The site poses a mixed chemical problem. Its core is one greasy helix face on a response regulator domain, but threonines and serines are scattered among the oily side chains, and arginines stand at the edges. A binder needs to cover the oily part snugly without stranding the polar groups or the positive charges. Response regulators are signalling proteins, typically switched by phosphorylation. Here the partner is a 90-residue helical minibinder. Structures and outcomes alike are computed, not measured: each change in binding reflects how a structure prediction model rates that variant's interface.

Target, response regulator domain: MTYTMLIVDDSRVSRLMIRTLVATQRPHWHFLEASNTQEAIDHAIRESIQLAAMDLNTSSIDGFEAARQLHALQDDTKIVLLTANVEQSVRERAQHAQLHFIGKPVTEQTVADMLAIAEG

Starting binder: SDDKFAEVLKKFASPENKLKILLLIFQILEILENGNFDEKEIRKKLKKIFKSNPDYDVVEIFLKALAEIFDFSDEQYNLLMSLVKKEKNQ

In silico complex, binder last:
């Protein structure tokens, strides 16, 4: 079984950062990237995804909606929402939706937390 | 390309500091990508990089490669290099 991680963020810098940091720890994982919800769903139609890291809100991405659509296709994918907005209400929504929630900025702990979610 | 990026990564500081330096560099690039040129934050992160990696030339080469990969404007690139030069001279 191949571990495939999908990274959904409209920033090319952010996607390369996350990919680089995770690949440093897991060099044999397969990586897919999407700059918007439609690209993320197109990947999920074609490939099995074990972990998805999704930016919660950008001009091109609604992270809760992208997560809902991805789970409609692959309900066992582990999804981490990344956000600068760490308000308790957002955290509670993620928990209710059975999504993992990690605050930005990305740190070494962020990478460790994502790996623990993927492999836990 | 991924090959060019991988080659530059091999020239990094010691493995002990590699992840920390990568994080700082990507955080600088995120600031520049957003168009909010927060020079104080960029300089703060550069100071941390130079404390943990004395090889200014490796850091400069890496930042130049990433600026090319991300198609930074001349304005973004010139700002970044001027700040790098200032921190080198301190």
């Amino acid at each position: 079984m191949t571990y495939t991680m999908l990274i959904v963020d409209d920033s090319r810098v952010s996607r390369l950062m996350i990919r680089t940091l995770v690949a440093t720890q897991r060099p044999h994982w397969h990586f897919l990237e999407a700059s918007n919800t439609q690209e993320a769903i197109d990947h999920a139609i074609r490939e099995s995804i074990q972990l998805a890291a999704m930016d919660l809100n950008t001009s091109s991405i609604d992270g809760f909606e992208a997560a809902r659509q991805l789970h409609a296709l692959q309900d066992d994918t582990k999804i981490v929402l990344l956000t600068a907005n760490v308000e308790q209400s957002v955290r509670e929504r993620a928990q209710h939706a059975q999504l993992h929630f990690i605050g930005k900025p990305v740190t070494e702990q962020t990478v460790a937390d994502m790996l623990a979610i993927a492999e836990g | 390309s991924d090959d060019k990026f991988a080659e530059v990564l091999k020239k990094f500081a010691s493995p002990e500091n590699k992840l920390k330096i990568l994080l700082l560099i990507f955080q600088i690039l995120e600031i520049l990508e957003n168009g909010n040129f927060d020079e104080k934050e960029i300089r703060k992160k550069l100071k941390k990089i130079f404390k943990s990696n004395p090889d200014y030339d490796v850091v400069e080469i890496f930042l130049k490669a990433l600026a090319e990969i991300f198609d930074f404007s001349d304005e973004q690139y010139n700002l970044l290099m001027s700040l790098v030069k200032k921190e080198k001279n301190q």

In the starting model, the binder's helix 2 does most of the work. Leu19, Leu22, Leu23 and Phe26 cover target Leu16, Met17, Thr20 and Leu21, with Leu19 and Leu23 also reaching target Glu108. Further along, binder Glu30 and Glu33 meet target Ser11 to Ser14. Helix 1 adds Asp2, Phe5 and Leu9, and helix 4 adds Ile69 and Phe70 near target Arg12. Each trial below is compared with the reference, the best design so far, which at first is this starting binder.

Trial 1 pairs Asp2→Met, at the start of helix 1, with Pro15→Lys, in a loop. Asp2 forms a salt bridge with target Arg19, while Pro15 has no steady contact. The pair is predicted to boost binding, so it becomes the reference. Yet Met2 only grazes target Leu16, and Lys15 still finds no steady partner. The contacts don't explain the gain, nor do they say which edit matters.

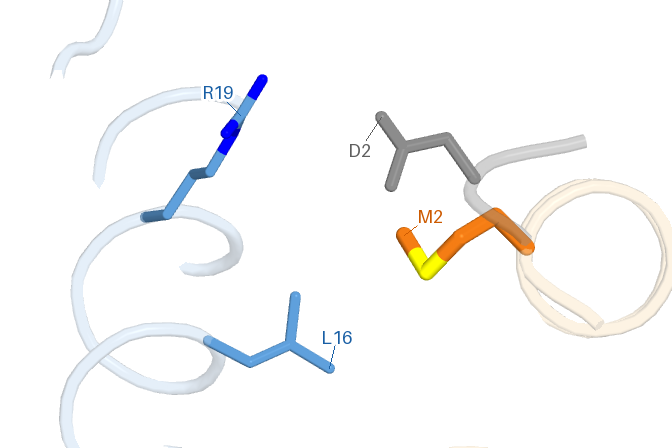
Asp2→Met near target Leu16 and Arg19, with the old side chain in gray, the new one in orange and the target's residues in blue. Each close-up shows one of several predicted models, with close polar atoms joined by dashes; the description keeps to bonds found in a majority of the models.

Trial 2 makes two edits on helix 2, Leu19→Phe and Glu33→Ser. Leu19 lies against target Leu21 and Glu108; Glu33 hydrogen-bonds to target Ser11 and to the backbone of target Arg12, and touches target Val13. Predicted affinity hardly moves, and the reference stays. Phe19 extends to target Gln25 and Val111, while Ser33 keeps only a faint touch on Val13. Wider aromatic contact may offset the lost hydrogen bonds.

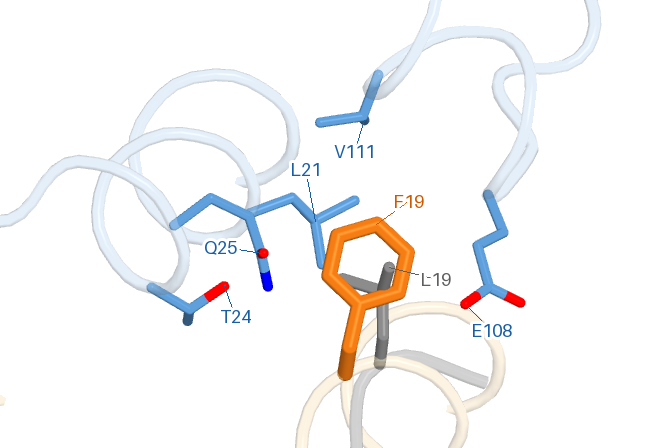
Leu19→Phe beside target Leu21, Gln25, Glu108 and Val111.

Trial 3 combines Phe70→Leu, on helix 4, with Leu79→Phe, on helix 5. Phe70 covers target Arg12, Val13 and Leu16; Leu79 has no steady target contact. By the model, this variant is more likely to bind, and both edits carry forward. Leu70 keeps all three neighbours and its backbone now hydrogen-bonds to Arg12. Phe79 still touches nothing steadily. A smaller oily side chain may simply suit this spot better, though the pair leaves the credit open.

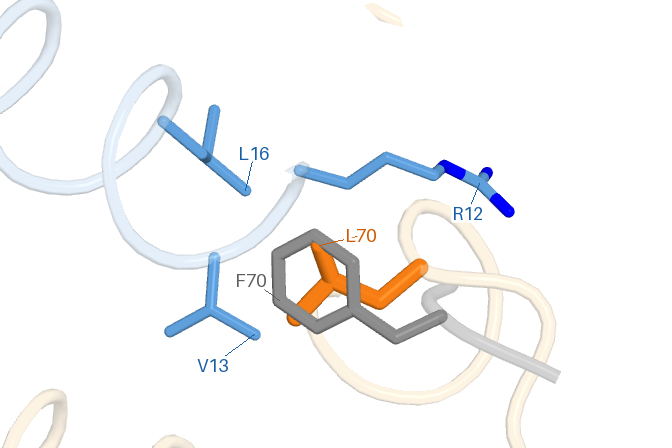
Phe70→Leu against target Arg12, Val13 and Leu16.

Trial 4 returns to helix 2 with Leu23→Trp and Glu30→Asp. Leu23 nestles among target Leu21, Val106, Thr107 and Glu108, and Glu30 rests on target Val13. The pair is predicted to diminish binding, and the reference is kept. Trp23 gains a hydrogen bond to the backbone of Val106 but otherwise holds only Thr107, and the shorter Asp30 hardly reaches Val13. The large indole probably fits poorly where leucine had four neighbours.

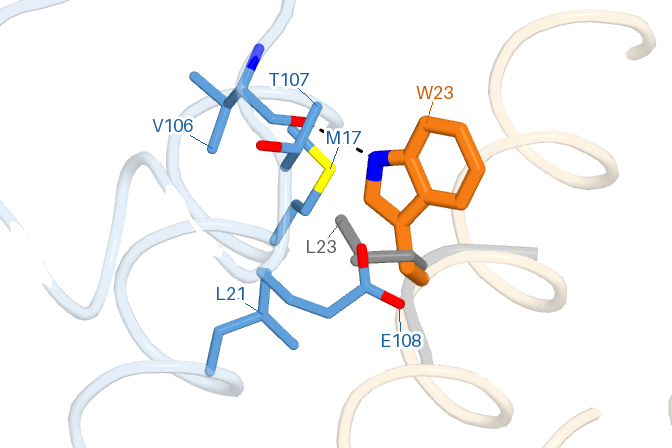
Leu23→Trp near target Leu21, Val106, Thr107 and Glu108.

Trial 5 swaps one oily residue for another twice: Leu9→Met on helix 1 and Phe26→Leu on helix 2. Leu9 touches target Thr20; Phe26 spans target Leu16, Met17 and Thr20. The result is a large predicted loss, so neither edit is kept. Met9 still meets Thr20, whereas Leu26 holds Met17, picks up Val13 and lets go of Leu16 and Thr20. Losing the broad aromatic ring is a plausible cause, but the pair doesn't prove it.

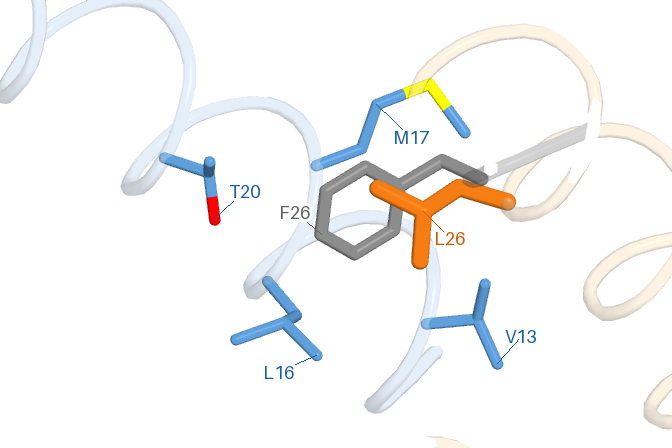
Phe26→Leu among target Val13, Leu16, Met17 and Thr20.

Trial 6 puts two aromatics on helix 2, Leu23→Tyr and Leu29→Trp. Leu23 has the same four neighbours as before, and Leu29 only brushes target Val13. Affinity is expected to fall steeply, and the reference stands. The model can't place either new side chain with confidence, so there are no new contacts to interpret. Bulk is a reasonable suspect, but the two edits can't be separated.

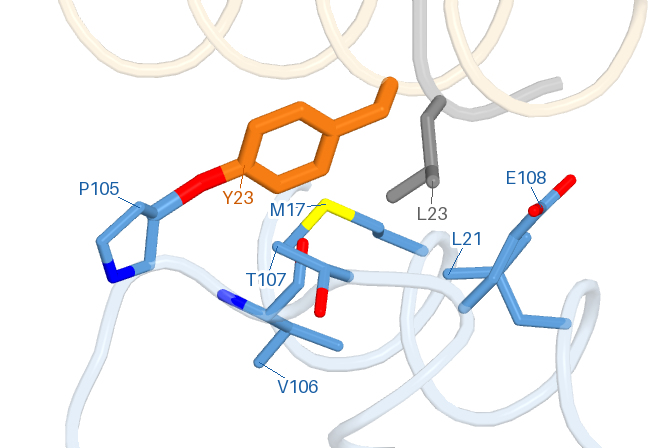
Leu23→Tyr near target Leu21, Val106, Thr107 and Glu108.

Trial 7 tries Leu9→Val on helix 1 with Leu70→Phe on helix 4, the latter restoring the starting residue. Leu9 meets target Thr20; Leu70 covers target Arg12, Val13 and Leu16 and hydrogen-bonds to Arg12 through its backbone. The model expects weaker binding, and the reference is unchanged. Val9 still touches Thr20, and Phe70 keeps its three neighbours but not the backbone bond. Phenylalanine's extra size may be unwelcome here, although Val9 could share the blame.

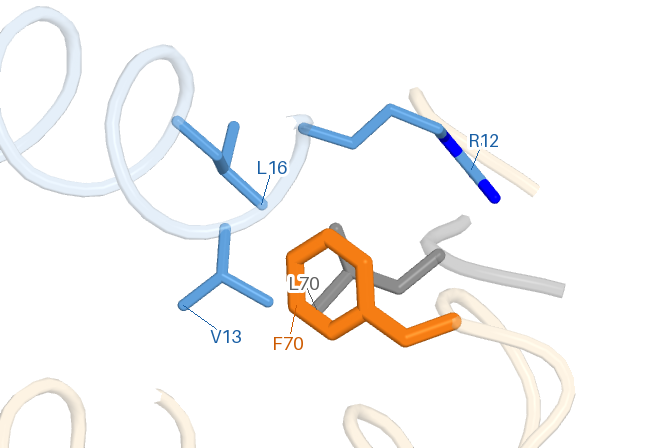
Leu70→Phe against target Arg12, Val13 and Leu16.

Trial 8 tests Phe26→Tyr on helix 2 and Asp71→Glu in the loop after helix 4. Phe26 packs against target Leu16, Met17 and Thr20, and Asp71 lies just within reach of target Arg12. This variant is less likely to bind, by the model, and isn't adopted. That is surprising from the contacts: Tyr26 keeps every neighbour and adds a hydrogen bond to Thr20, while Glu71 forms a salt bridge with Arg12. A polar hydroxyl in an oily patch may carry a cost that the contacts don't show.

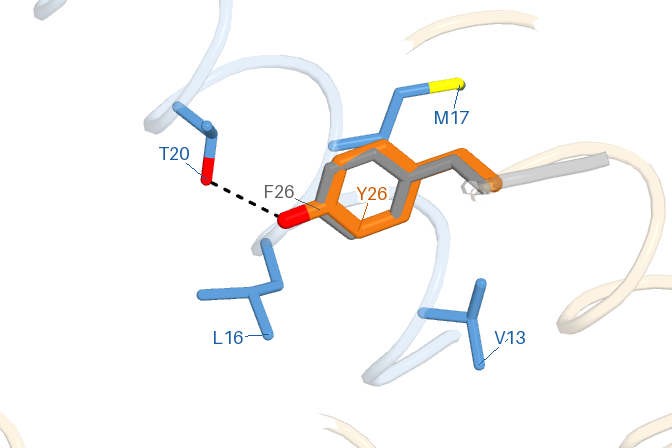
Phe26→Tyr beside target Leu16, Met17 and Thr20.

Trial 9 keeps Phe26 and joins Leu22→Tyr, on helix 2, to Asp71→Glu. Leu22 covers target Thr20 and Leu21; Asp71 again only grazes target Arg12. Predicted affinity is about level, so the reference remains. Tyr22 retains both neighbours and adds Thr24, and Glu71 makes its salt bridge, but Ile69 loses its backbone hydrogen bond to Arg12. Tyrosine, part oily and part polar, seems tolerable among these threonines.

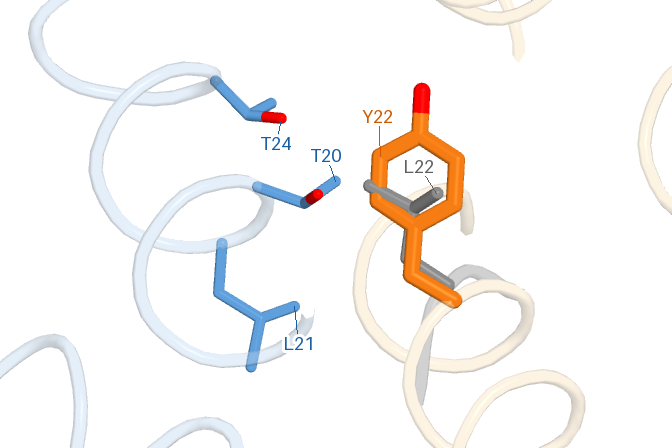
Leu22→Tyr over target Thr20, Leu21 and Thr24.

Trial 10 places two tyrosines on helix 1, Met2→Tyr and Leu9→Tyr. Met2 rests on target Arg19 and Leu9 on target Thr20. The model sees no real change, and the reference holds. Tyr2 covers both Leu16 and Arg19, and Tyr9 trades its Thr20 contact for a hydrogen bond to Thr24, while binder Phe5 lets go of Leu16. Gains and losses appear to balance.

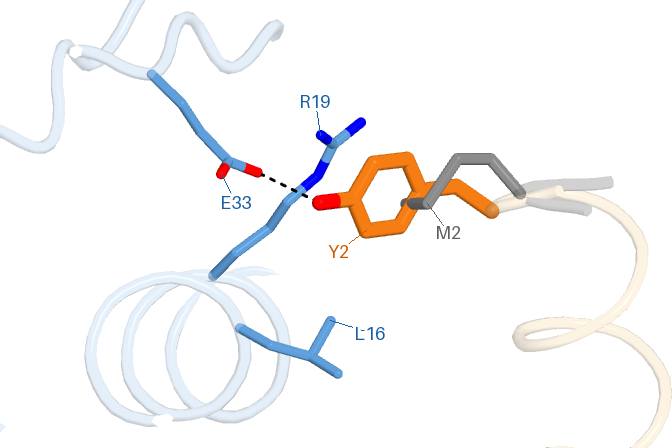
Met2→Tyr near target Leu16 and Arg19.

Trial 11 is a single edit, Leu23→Ile, on helix 2. Leu23 touches target Leu21, Val106, Thr107 and Glu108. This variant is predicted to enhance affinity and becomes the reference. Ile23 keeps Leu21, Thr107 and Glu108 but drops Val106, while binder Phe72 newly meets target Val13. Isoleucine is as oily as leucine but branches differently, so a better fit of shape is possible; the contact list alone doesn't show why.

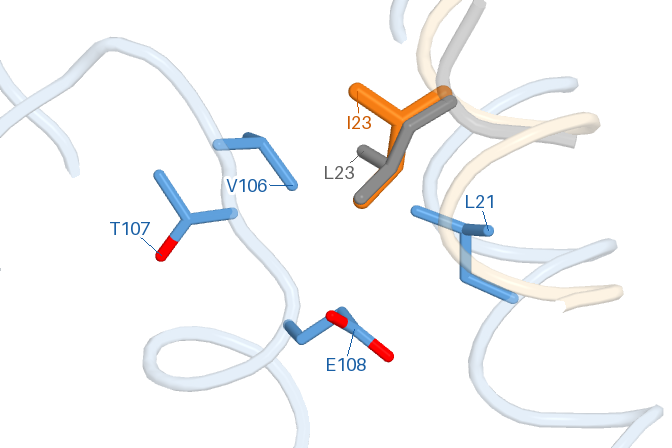
Leu23→Ile among target Leu21, Val106, Thr107 and Glu108.

Trial 12 isolates Asp71→Glu. In the current reference, Asp71 already forms a salt bridge with target Arg12. Predicted binding is essentially unchanged, and the reference stays. Glu71 makes the same salt bridge, though Leu70 loses its backbone hydrogen bond to Arg12. The shared negative charge probably matters more than the side chain's length.

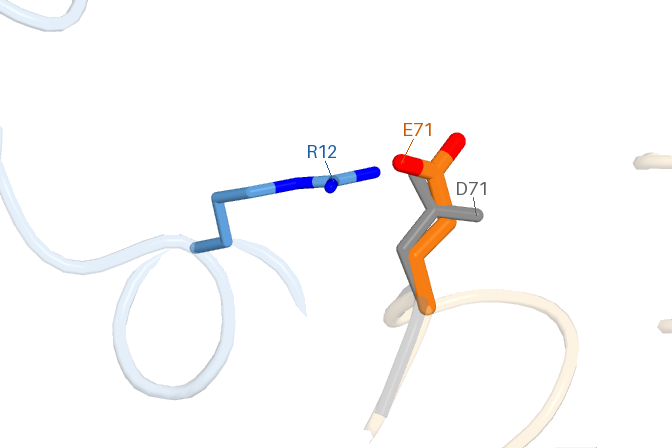
Asp71→Glu facing target Arg12.

Trial 13 introduces two leucines, Phe5→Leu on helix 1 and Glu30→Leu on helix 2. Phe5 packs against target Leu16 and Thr20; Glu30 touches target Val13 and hydrogen-bonds to target Ser14. The pair brings a predicted gain, and both edits enter the reference. Leu5 now scarcely meets its old neighbours, but Leu30 lies on Val13 and Ser14, and Met2 gains contact with Leu16 and Arg19. An oily residue beside Val13 makes sense, although the edits aren't separated.

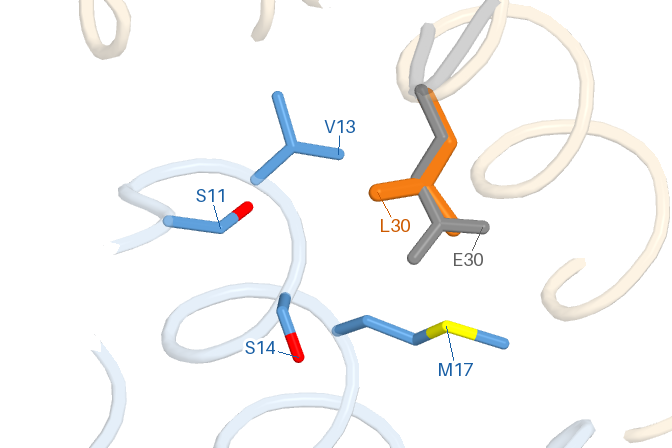
Glu30→Leu near target Val13 and Ser14.

Trial 14 pairs Glu7→Ile, on helix 1, with Asp71→Glu. Glu7 has no steady target contact; Asp71 holds its salt bridge with target Arg12. The model rates the variant on a par with the reference, which is retained. Ile7 remains without a steady contact, and Glu71 preserves the salt bridge while also packing on Arg12. Like charge in place of like charge fits the flat result.

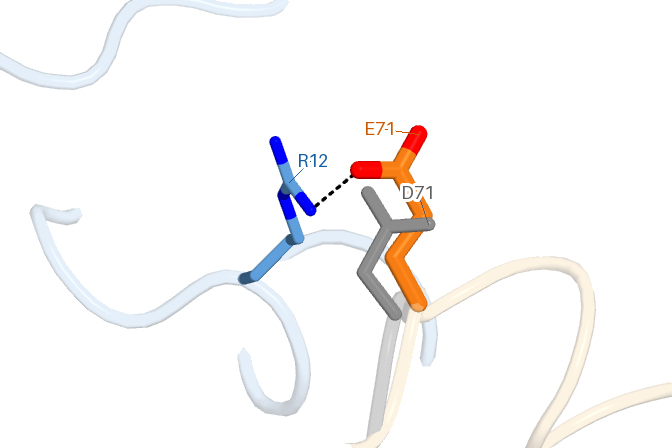
Asp71→Glu facing target Arg12.

Trial 15 removes two charges: Glu33→Ala on helix 2 and Asp71→Pro in the loop. Glu33 hydrogen-bonds to target Ser11 and to the backbone of target Arg12 and Val13; Asp71 salt-bridges Arg12. Affinity is expected to drop, and the reference is kept. Ala33 just brushes Val13, and Pro71 barely meets Arg12. The loss of polar and charged partners is a likely reason, shared between the edits.

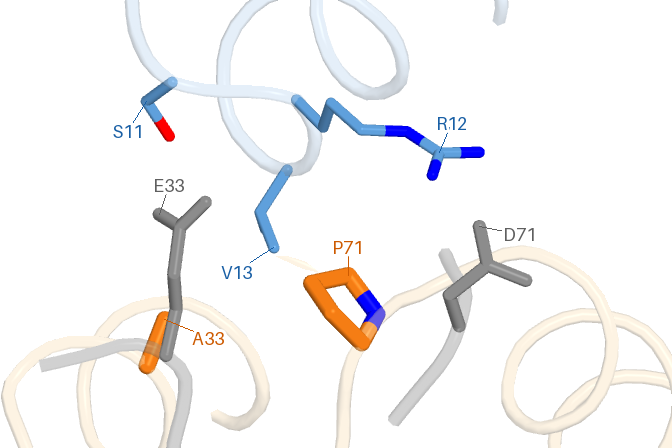
Glu33→Ala and Asp71→Pro near target Ser11, Arg12 and Val13.

Trial 16 enlarges one helix 2 residue and shrinks another, with Leu19→Phe and Leu22→Ala. Leu19 packs on target Leu21, Thr24 and Glu108, and Leu22 on Leu21. The model predicts a loss, so the reference doesn't change. Phe19 swaps Thr24 for Gln25, and Ala22 hardly touches Leu21. Alanine may be too small to cover that leucine, though Phe19 isn't cleared.

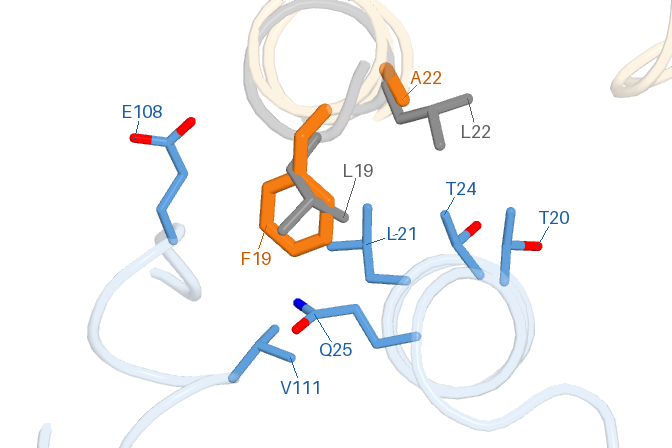
Leu19→Phe and Leu22→Ala around target Leu21, Thr24, Gln25 and Glu108.

Trial 17 makes gentler swaps on the same helix, Leu19→Met and Ile23→Val. Leu19 has the neighbours just described; Ile23 touches target Met17, Leu21, Thr107 and Glu108. Predicted affinity stays put, and so does the reference. Met19 keeps Leu21 and Thr24 and exchanges Glu108 for Gln25 and Val111, while Val23 gives up only Met17. Similar oiliness probably explains the tolerance.

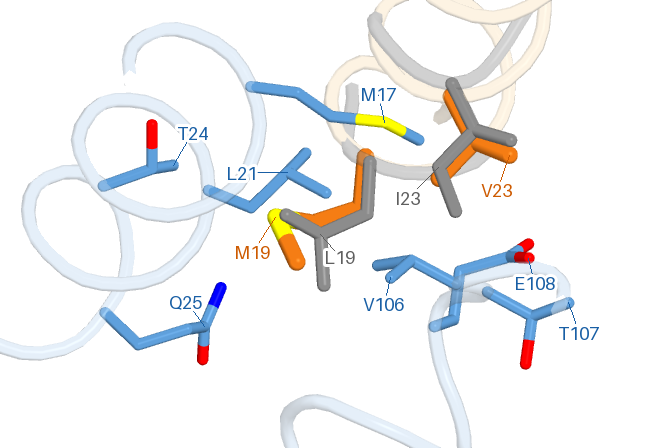
Leu19→Met and Ile23→Val near target Met17, Leu21, Thr24 and Glu108.

Trial 18 combines Lys18→Arg and Glu33→Ala, both on helix 2. Lys18 packs on target Thr24, and Glu33 has its hydrogen bonds to target Ser11 and the Arg12 and Val13 backbone. The variant is predicted to bind less well and is set aside. Arg18 finds no steady contact, and Ala33 keeps only Val13. Alanine can't replace glutamate's side-chain hydrogen bonds, a probable part of the loss.

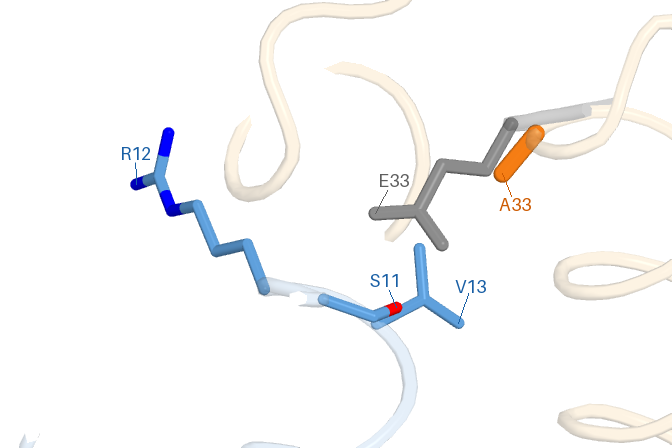
Glu33→Ala near target Ser11, Arg12 and Val13.

Trial 19 examines Leu70→Phe alone. Leu70 packs on target Arg12, Val13 and Leu16, with a backbone hydrogen bond to Arg12. The edit is predicted to weaken binding, leaving the reference as it was. Phe70 touches the same three residues but loses the backbone bond, and binder Phe72 leaves Val13. The larger ring probably disturbs its surroundings more than it adds contact.

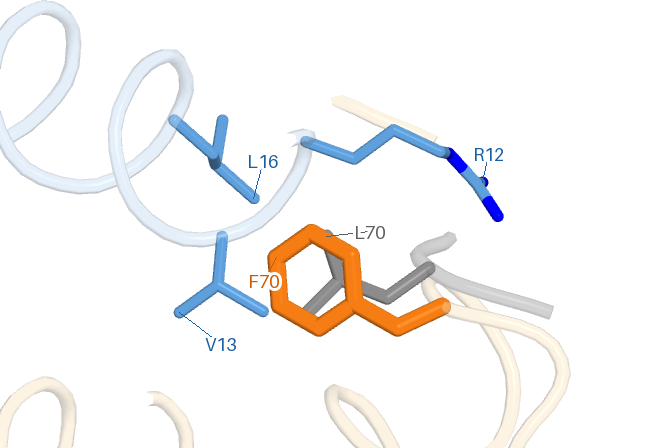
Leu70→Phe against target Arg12, Val13 and Leu16.

The overall best is therefore the design from trial 13, which carries Asp2→Met, Phe5→Leu, Pro15→Lys, Leu23→Ile, Glu30→Leu, Phe70→Leu and Leu79→Phe. It is predicted to bind far better than the starting binder.

Final binder: SMDKLAEVLKKFASKENKLKILILIFQILLILENGNFDEKEIRKKLKKIFKSNPDYDVVEIFLKALAEILDFSDEQYNFLMSLVKKEKNQ

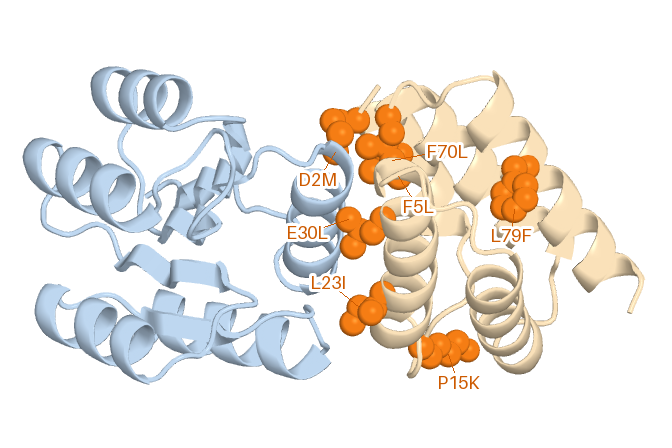
The whole final complex, with the target in pale blue, the binder in pale orange and the side chains that differ from the start as orange spheres.

What does this target want from a binder? The predictions favor an oily helix 2 with side chains of the right size. At position 26, phenylalanine over target Leu16, Met17 and Thr20 looks best, since both replacements came in losing pairs. Position 23 favors a compact branched side chain: isoleucine beat leucine on its own, valine held level in a pair, and the pairs with tryptophan or tyrosine lost. Position 19 accepts leucine or methionine, with phenylalanine less certain. Position 22 takes leucine and apparently tyrosine, while alanine is suspect. Leucine at 30 looks promising beside target Val13, but it arrived together with Leu5.

Around target Arg12, the predictions favor leucine over phenylalanine at 70, the clearest lesson there because the reverse edit lost on its own. They also favor an acid at 71, where aspartate and glutamate perform alike. Glutamate at 33 seems worth keeping for its hydrogen bonds: alanine appeared in two losing pairs, though serine, paired with Phe19, cost nothing in an earlier reference. On helix 1, position 2 tolerates methionine or tyrosine, and position 9 remains unresolved.

The main things to avoid are bulky aromatics at 23 and 70, and probably the loss of acidic groups near Arg12. An added contact is no guarantee either: Tyr26 gained a hydrogen bond in a variant predicted to bind less well.